# Nanobody edits against a DUF433 protein

A loop tyrosine, flanked by helical surface, marks the nanobody site on this DUF433 domain-containing protein from the Terrabacteria group. All structures and outcomes here are model predictions, untested by experiment.

Target: MTISIAAEPIPLTINTDGVALVAGTRVTLDTVVYVFQQGATAEEICLAYPSLNLADVYAVIVYYLRHQEEVEKYLQERQKIAQEVRRKNEAKFHPQRVRDRLIN

Starting nanobody: QWQLVESGGGLVQAGGSLRLSCTASGFRIRFADMGWYRQTAGNEREWVAWIEIGGSTDYADSVKGRFTISRDNAKNTVYLQMNSLKPEDTAVYYCAASDLEDPETGEADYWGQGTPVTVSS

Modelled complex:
């Protein structure tokens, strides 16, 4: 016998705000799923987001495919929360402001 | 090597329309959130419009109902359709793309050089 089959954890972590991130990165489950649904391959995703490795991207895609209902419910709830936050903040501010980079 | 190039600015009468374009090279916009900002002389740049990867759009209150952001992934281009223009919309308009992988430093953020828009009364 030359191979041992080990269980491996899914490379997703939940931050303190309840957001699922690809482990060791700031790339969200949302991002990977959305670009995958639009037809991006795992290889294209890795080229676009250099902090991701290919095995983790495939593992996240496999997780989504095996848990589609749960993940899509999660994404819908995230979208509702984001809309509520934007309305309360009057949509004047995007979470990542790029203004400071232009001043320099 | 990554660039954003804005075009479509110019001089227009109040009440008129302009369509700004922002073409990216070196990366594919389908993987980024994209936005428009503007700057008047002597003032800080202000956010105008944003479009997310998932298709959600958002606008500053001062332009809601008049401006529309859209994207064409095949042409690698983002648009800002500006209708019912007012003299206070006079500014240099900048296209921007956020870095989804490292928001804290912004070192991978991309910006254009700007396109001037003048709205005369």
């Amino acid at each position: 016998m030359t191979i041992s089959i080990a269980a491996e954890p899914i490379p997703l972590t939940i931050n303190t705000d309840g957001v699922a991130l690809v482990a060791g990165t700031r790339v969200t489950l949302d991002t990977v799923v959305y670009v995958f649904q639009q037809g991006a391959t795992a290889e294209e995703i890795c080229l676009a987001y250099p902090s991701l490795n290919l095995a983790d991207v495939y593992a996240v895609i496999v997780y989504y495919l095996r848990h589609q209902e749960e993940v899509e419910k999660y994404l819908q709830e995230r979208q509702k929360i984001a809309q509520e936050v934007r309305r309360k903040n009057e949509a004047k501010f995007h979470p990542q402001r790029v203004r400071d980079r232009l001043i320099n | 090597q990554w660039q954003l190039v804005e075009s479509g600015g110019g001089l227009v009468q109040a009440g008129g329309s302009l369509r700004l374009s922002c073409t990216a090279s070196g990366f594919r916009i389908r993987f980024a959130d994209m936005g428009w900002y503007r700057q008047t002389a002597g003032n800080e740049r202000e956010w105008v419009a944003w479009i997310e990867i998932g298709g959600s759009t958002d606008y500053a209150d001062s332009v809601k109902g008049r401006f529309t952001i859209s994207r064409d992934n095949a042409k690698n281009t983002v648009y800002l359709q500006m209708n019912s223009l007012k003299p206070e919309d006079t500014a240099v308009y900048y296209c921007a793309a956020s870095d989804l992988e490292d928001p804290e430093t912004g070192e991978a953020d991309y910006w254009g050089q700007g396109t001037p828009v003048t709205v005369s009364s």

That tyrosine is the target's Tyr49, against which binder Phe31 lay at the start. Numbering is sequential along each chain, not by an antibody scheme, and every edited residue is the binder's.

## CDR2 and the neighbouring loops

In E52M/S98R/P103R, only Glu52 had a steady partner to lose, a salt bridge to target Arg86. Following these edits, the binder was predicted to bind about as strongly as before. Met52 only grazed Arg86 and neither arginine found a partner, suggesting that the bridge was dispensable here.

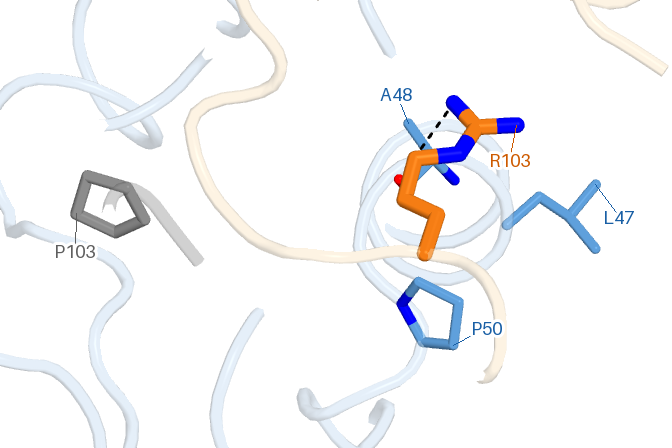
P103R near target Leu47, Ala48 and Pro50, with the overlaid old side chain gray, the new one orange and target residues blue. The close-ups each come from a single predicted structure, whose polar contacts are dashed; the text follows the consensus of the predictions, so the two can differ.

Y59E/E101D/P103I changed two idle positions and shortened Glu101, which hydrogen-bonded to target Ser51. The binding outlook was likely neutral. The pose shifted, Asp101 met target Val27, and binder Asp58 traded target Arg86 for Arg87, so gains may have offset losses.

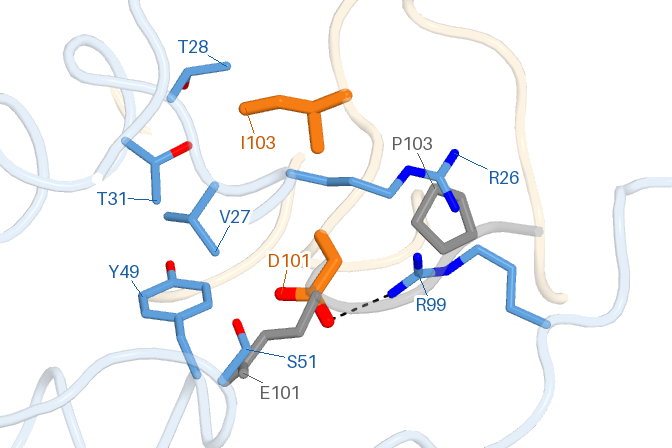
E101D/P103I near target Val27, Thr28 and Ser51.

G54N added a side chain where glycine had made no lasting contact. This variant was predicted to bind far better and became the best design so far. Asn54 rested against target Tyr34, binder Ile53 gained target Thr31 and Tyr34, and binder Leu100 reached Thr31. The small amide probably filled space beside the aromatic ring and helped seat CDR2 on the helix.

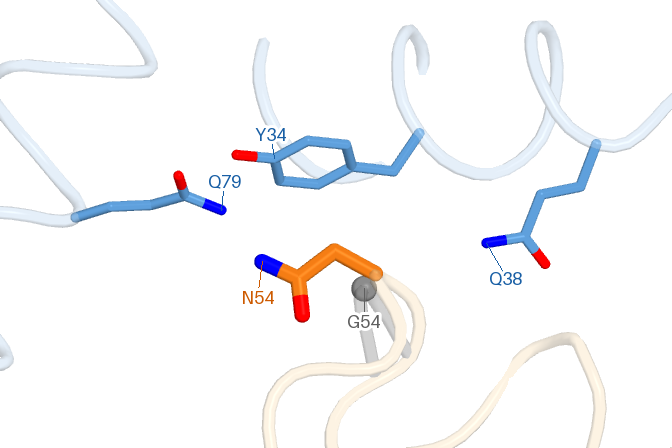
G54N beside target Tyr34, Gln38 and Gln79.

With Asn54 in place, L100P replaced a CDR3 leucine touching target Thr31 and Tyr49. The computed outcome was a greatly destabilized complex. Pro100 kept only Tyr49, and binder Ile53 lost its new packing. Proline's constrained backbone may have disturbed how both loops sat.

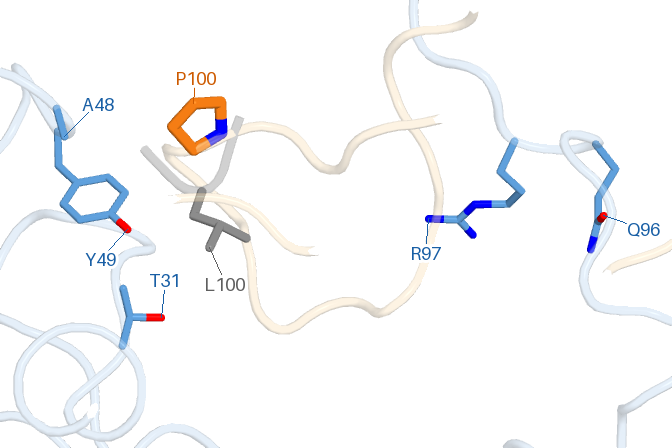
L100P near target Thr31, Ala48 and Tyr49.

R30I/Y59F/L100W changed that leucine, the idle Tyr59, and Arg30, which touched target Ala40 and paired with target Glu44. All told, predicted binding was much weaker. Ile30 met target Gln38 and Ala40 without the salt bridge, while Trp100 lay against target Ala48 and Tyr49. Lost charge or added bulk could have been responsible.

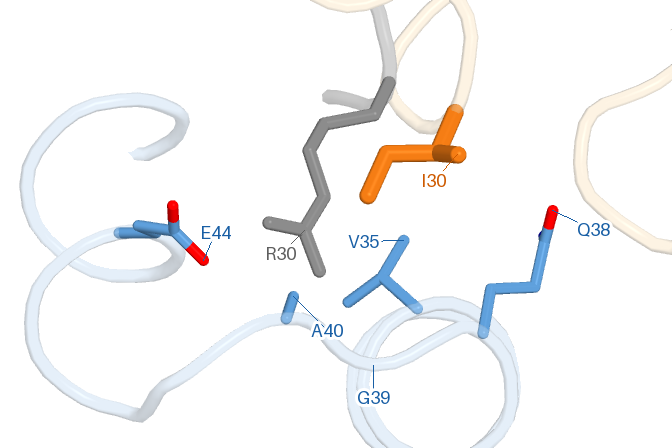
R30I near target Gln38, Ala40 and Glu44.

## CDR3 and the target's C-terminal stretch

S98E/T105V/G106L altered three residues without steady target contacts. Following these edits, modelled binding stayed about the same. Glu98 and Leu106 merely brushed target Arg97 and Arg101, respectively, and a new salt bridge from binder Glu44 to target Lys92 brought no evident net benefit.

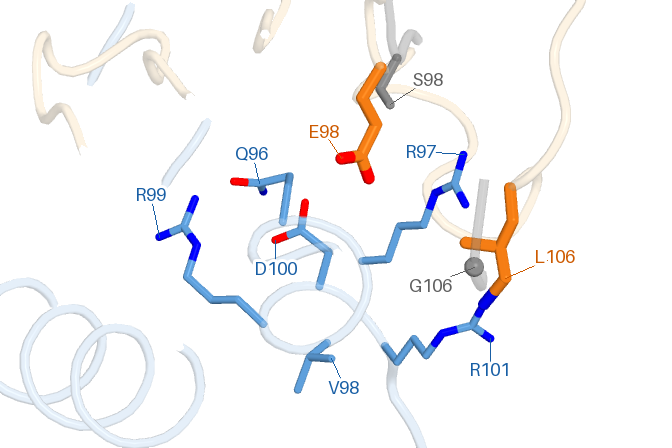
S98E/G106L along target Gln96 through Arg101.

D102K/E104P/E107G removed three acids: Asp102 paired with target Arg26, while both glutamates grazed target Arg97. The predicted binding outlook was positive, and this became the best design so far, retaining Asn54.

Pro104 packed against target Arg97, Asp100 and Arg101, while Lys102 and Gly107 made backbone hydrogen bonds to target Arg97 and Gln96, respectively. Binder Trp50 gained target His94 and Gln96, and binder Glu52 paired with target Arg99, though binder Leu100 left target Thr31. Loop shape apparently mattered more than matching the arginines' charge, but no single edit can take the credit.

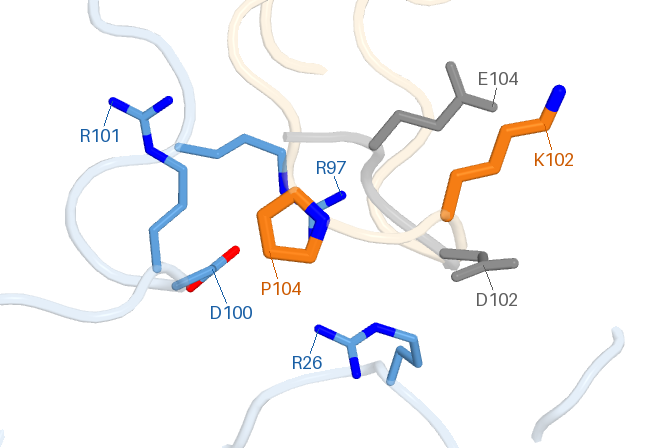
D102K/E104P, old binder overlaid on the new pose, near target Arg26, Arg97, Asp100 and Arg101.

W50S/E101M/P104Q replaced that tryptophan and proline, plus Glu101, which contacted target Tyr49 and Ser51. The variant was expected to bind worse. In a different pose, Ser50 had no partner, Gln104 skimmed Tyr49, and Met101 occupied target Val35, Ala40, Glu44 and Ala48. Removing several anchors together probably let the binder reorient.

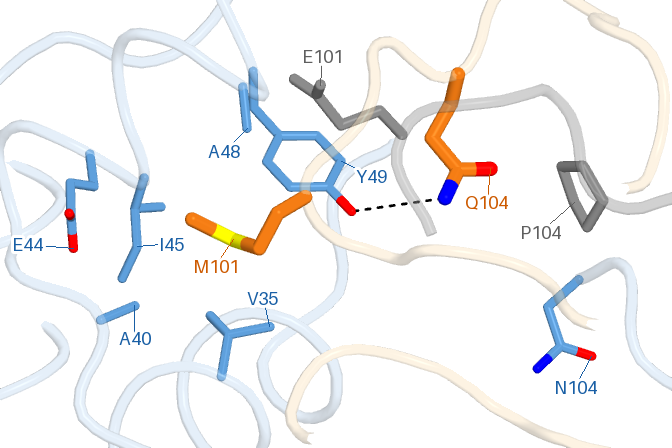
E101M/P104Q, old binder overlaid, near target Val35, Glu44, Ala48 and Tyr49.

K102D/P104D/T105P changed the packed Pro104 along with Lys102 and Thr105, whose backbones bonded to target Arg97 and Arg101. The modelled outcome was a far less stable complex. Asp102 formed salt bridges with target Arg26 and Arg97, but Asp104 found no partner, and binder Trp47 and Trp50 left target His94. The added ion pairs seemingly could not replace the lost fit.

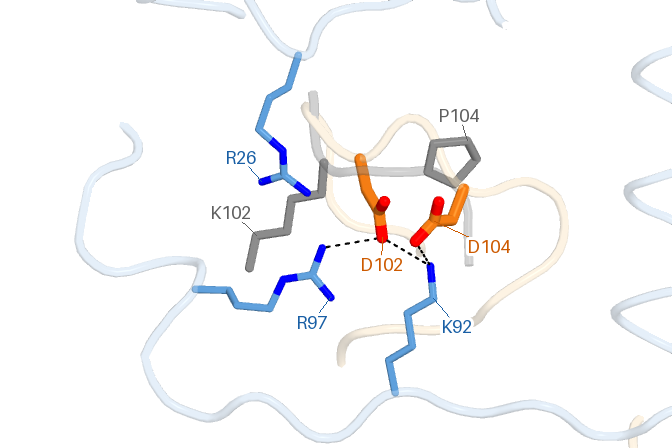
K102D/P104D, old binder overlaid, near target Arg26, Lys92 and Arg97.

K102S/P103D/P104E replaced the same lysine and proline at target Arg97, plus Pro103, which leaned on target Arg26. Overall, the variant was predicted to bind more weakly. Asp103 paired with Arg26 and Glu104 touched target Arg101, but binder Asp99 and Leu100 lost their backbone bonds to Arg97. Removing two prolines may have loosened the loop.

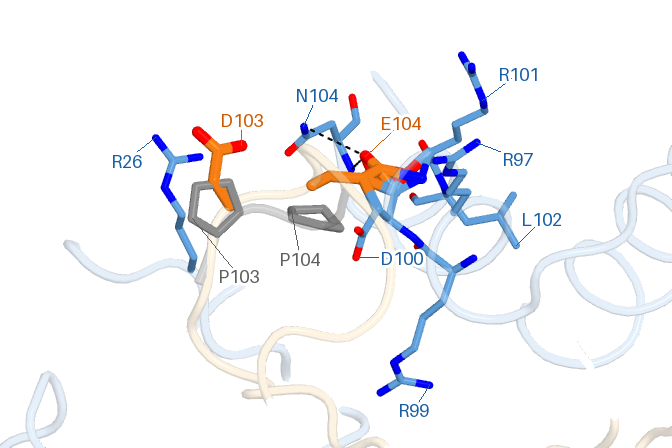
P103D/P104E near target Arg26, Arg97 and Arg101.

T105Y enlarged the threonine whose backbone bonded to target Arg101. Following this edit, computed binding was weaker. Tyr105 lay against target Lys92 instead, binder Trp50 lost its packing, and binder Glu52 lost target Arg99. The large ring may have favored a pose that sacrificed those contacts.

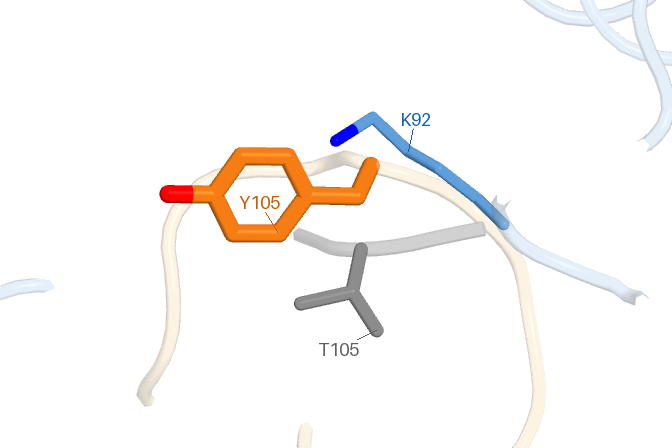
T105Y, old binder overlaid, beside target Lys92.

## The Tyr49 patch and the loops around it

R30D/F31Y/E52Q changed three contact residues. Arg30 touched target Gln38 and Ala40; Phe31 nestled among target Val35, Ala40, Glu44, Ile45, Ala48 and Tyr49; and Glu52 paired with target Arg86 and Arg99. The variant was predicted to bind far worse. No reliable pose emerged, so repulsion between Asp30 and target Glu44, or a poorly accommodated hydroxyl, remains conjecture.

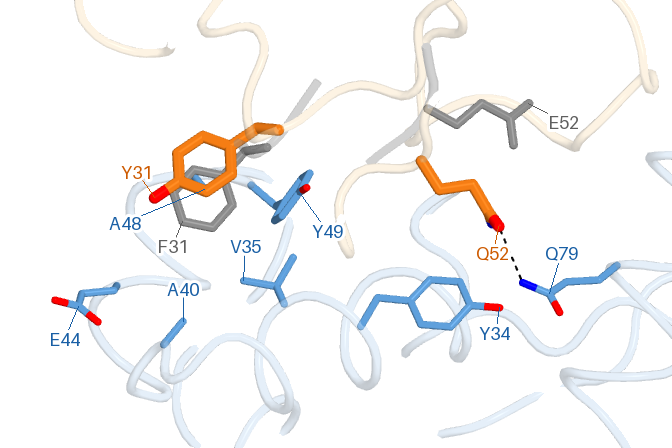
F31Y/E52Q with target Tyr34, Val35, Glu44 and Tyr49.

F31M alone swapped the ring in that largely nonpolar patch for a flexible chain. The predicted outcome was strong destabilization. Met31 kept the backbone bond to target Tyr49 but lost target Ala40 and Ile45, and two CDR3 backbone bonds to target Arg97 disappeared. The patch probably needs phenylalanine's shape as well as its hydrophobicity.

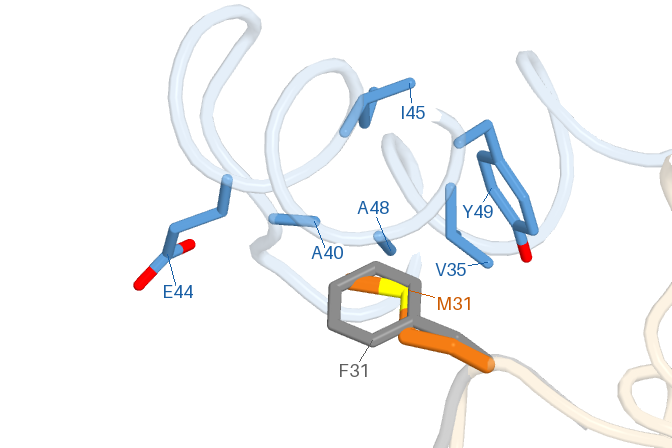
F31M among target Val35, Ala40, Ile45 and Tyr49.

K102R/P103D/T105Y changed residues contacting target Arg97, Arg26 and Arg101, respectively. The modelled binding outlook was roughly neutral. Arg102 made a backbone bond to Arg26, and Tyr105 hydrogen-bonded to target Asn15 and Asp17. These and new framework contacts may have offset the lost packing on target His94, so the cost of Tyr105 apparently depended on its neighbours.

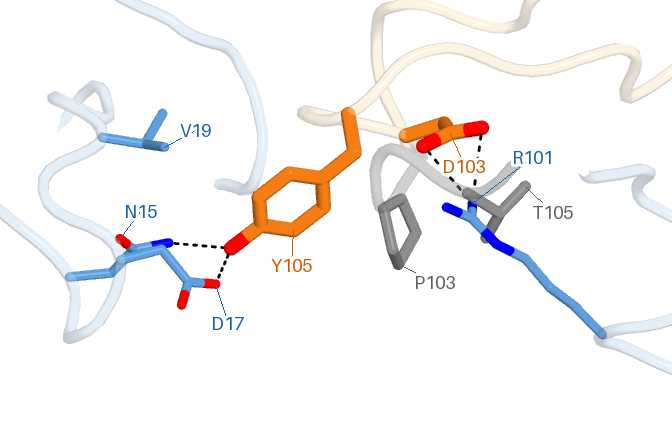
P103D/T105Y, old binder overlaid, near target Asn15, Asp17, Val19 and Arg101.

R30F/I53R/E101F replaced Arg30 at target Gln38 and Ala40, Ile53 at target Thr31 and Tyr34, and Glu101 at target Tyr49 and Ser51. All told, expected binding was much weaker. The pose was too uncertain for contacts to explain why.

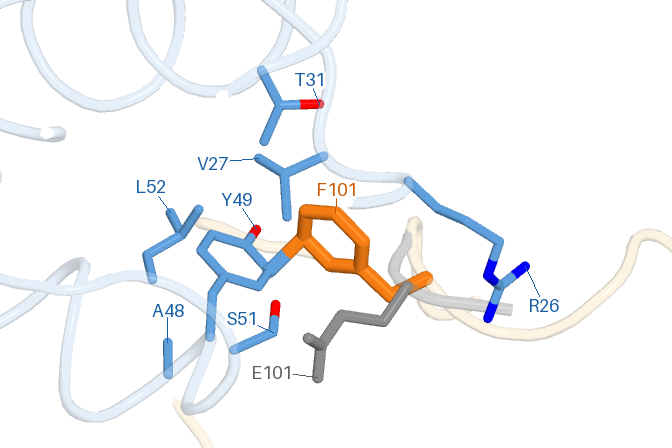
E101F with target Val27, Tyr49 and Ser51.

E101G removed just the side chain that hydrogen-bonded to target Ser51. Following this edit, the binder was predicted to bind far more weakly. Gly101 made only glancing contacts, and binder Trp47, Trp50 and Glu52 each lost a partner. Glutamate probably helped hold the pose, though glycine's flexibility could also have contributed, since an earlier variant carrying aspartate had tolerated losing Ser51.

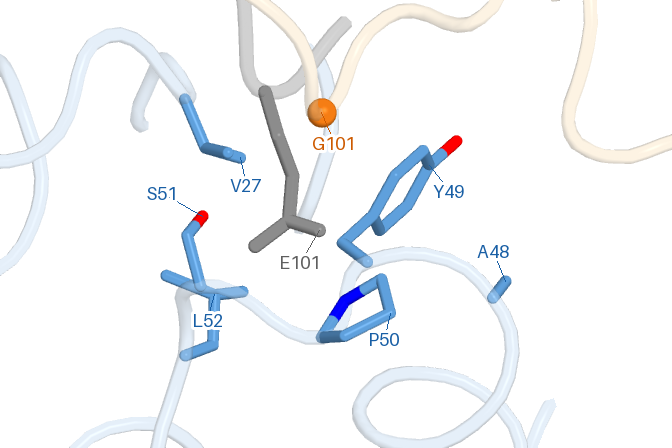
E101G near target Tyr49, Pro50 and Ser51.

## The whole interface

The best design overall carried G54N/D102K/E104P/E107G and was predicted to bind far better than the start.

Final nanobody: QWQLVESGGGLVQAGGSLRLSCTASGFRIRFADMGWYRQTAGNEREWVAWIEINGSTDYADSVKGRFTISRDNAKNTVYLQMNSLKPEDTAVYYCAASDLEKPPTGGADYWGQGTPVTVSS

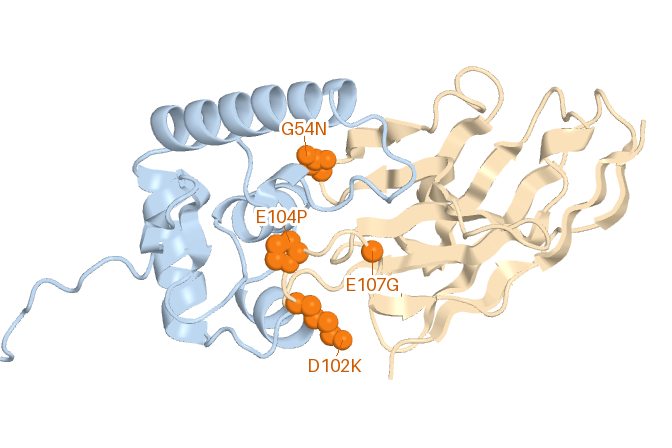
The final complex, with the target pale blue, the binder pale orange and side chains differing from the start as orange spheres.

The predictions favor a binder with Phe31 filling the patch beside target Tyr49, Ile53 and Asn54 against target Tyr34, and Glu101 reaching target Ser51. Single edits support the choices at 31, 54 and 101. They also favor a CDR3 that lays its backbone along target Gln96, Arg97 and Arg101, with Lys102, rigid Pro104 and small Gly107 supported as a set. Binder Trp50 adds aromatic packing nearby.

The predictions argue against methionine at binder position 31, proline at 100, glycine at 101 and tyrosine alone at 105. They also discourage adding acids to CDR3 simply because the target is rich in arginine: variants that gained salt bridges while giving up packing and backbone bonds had weaker predicted binding.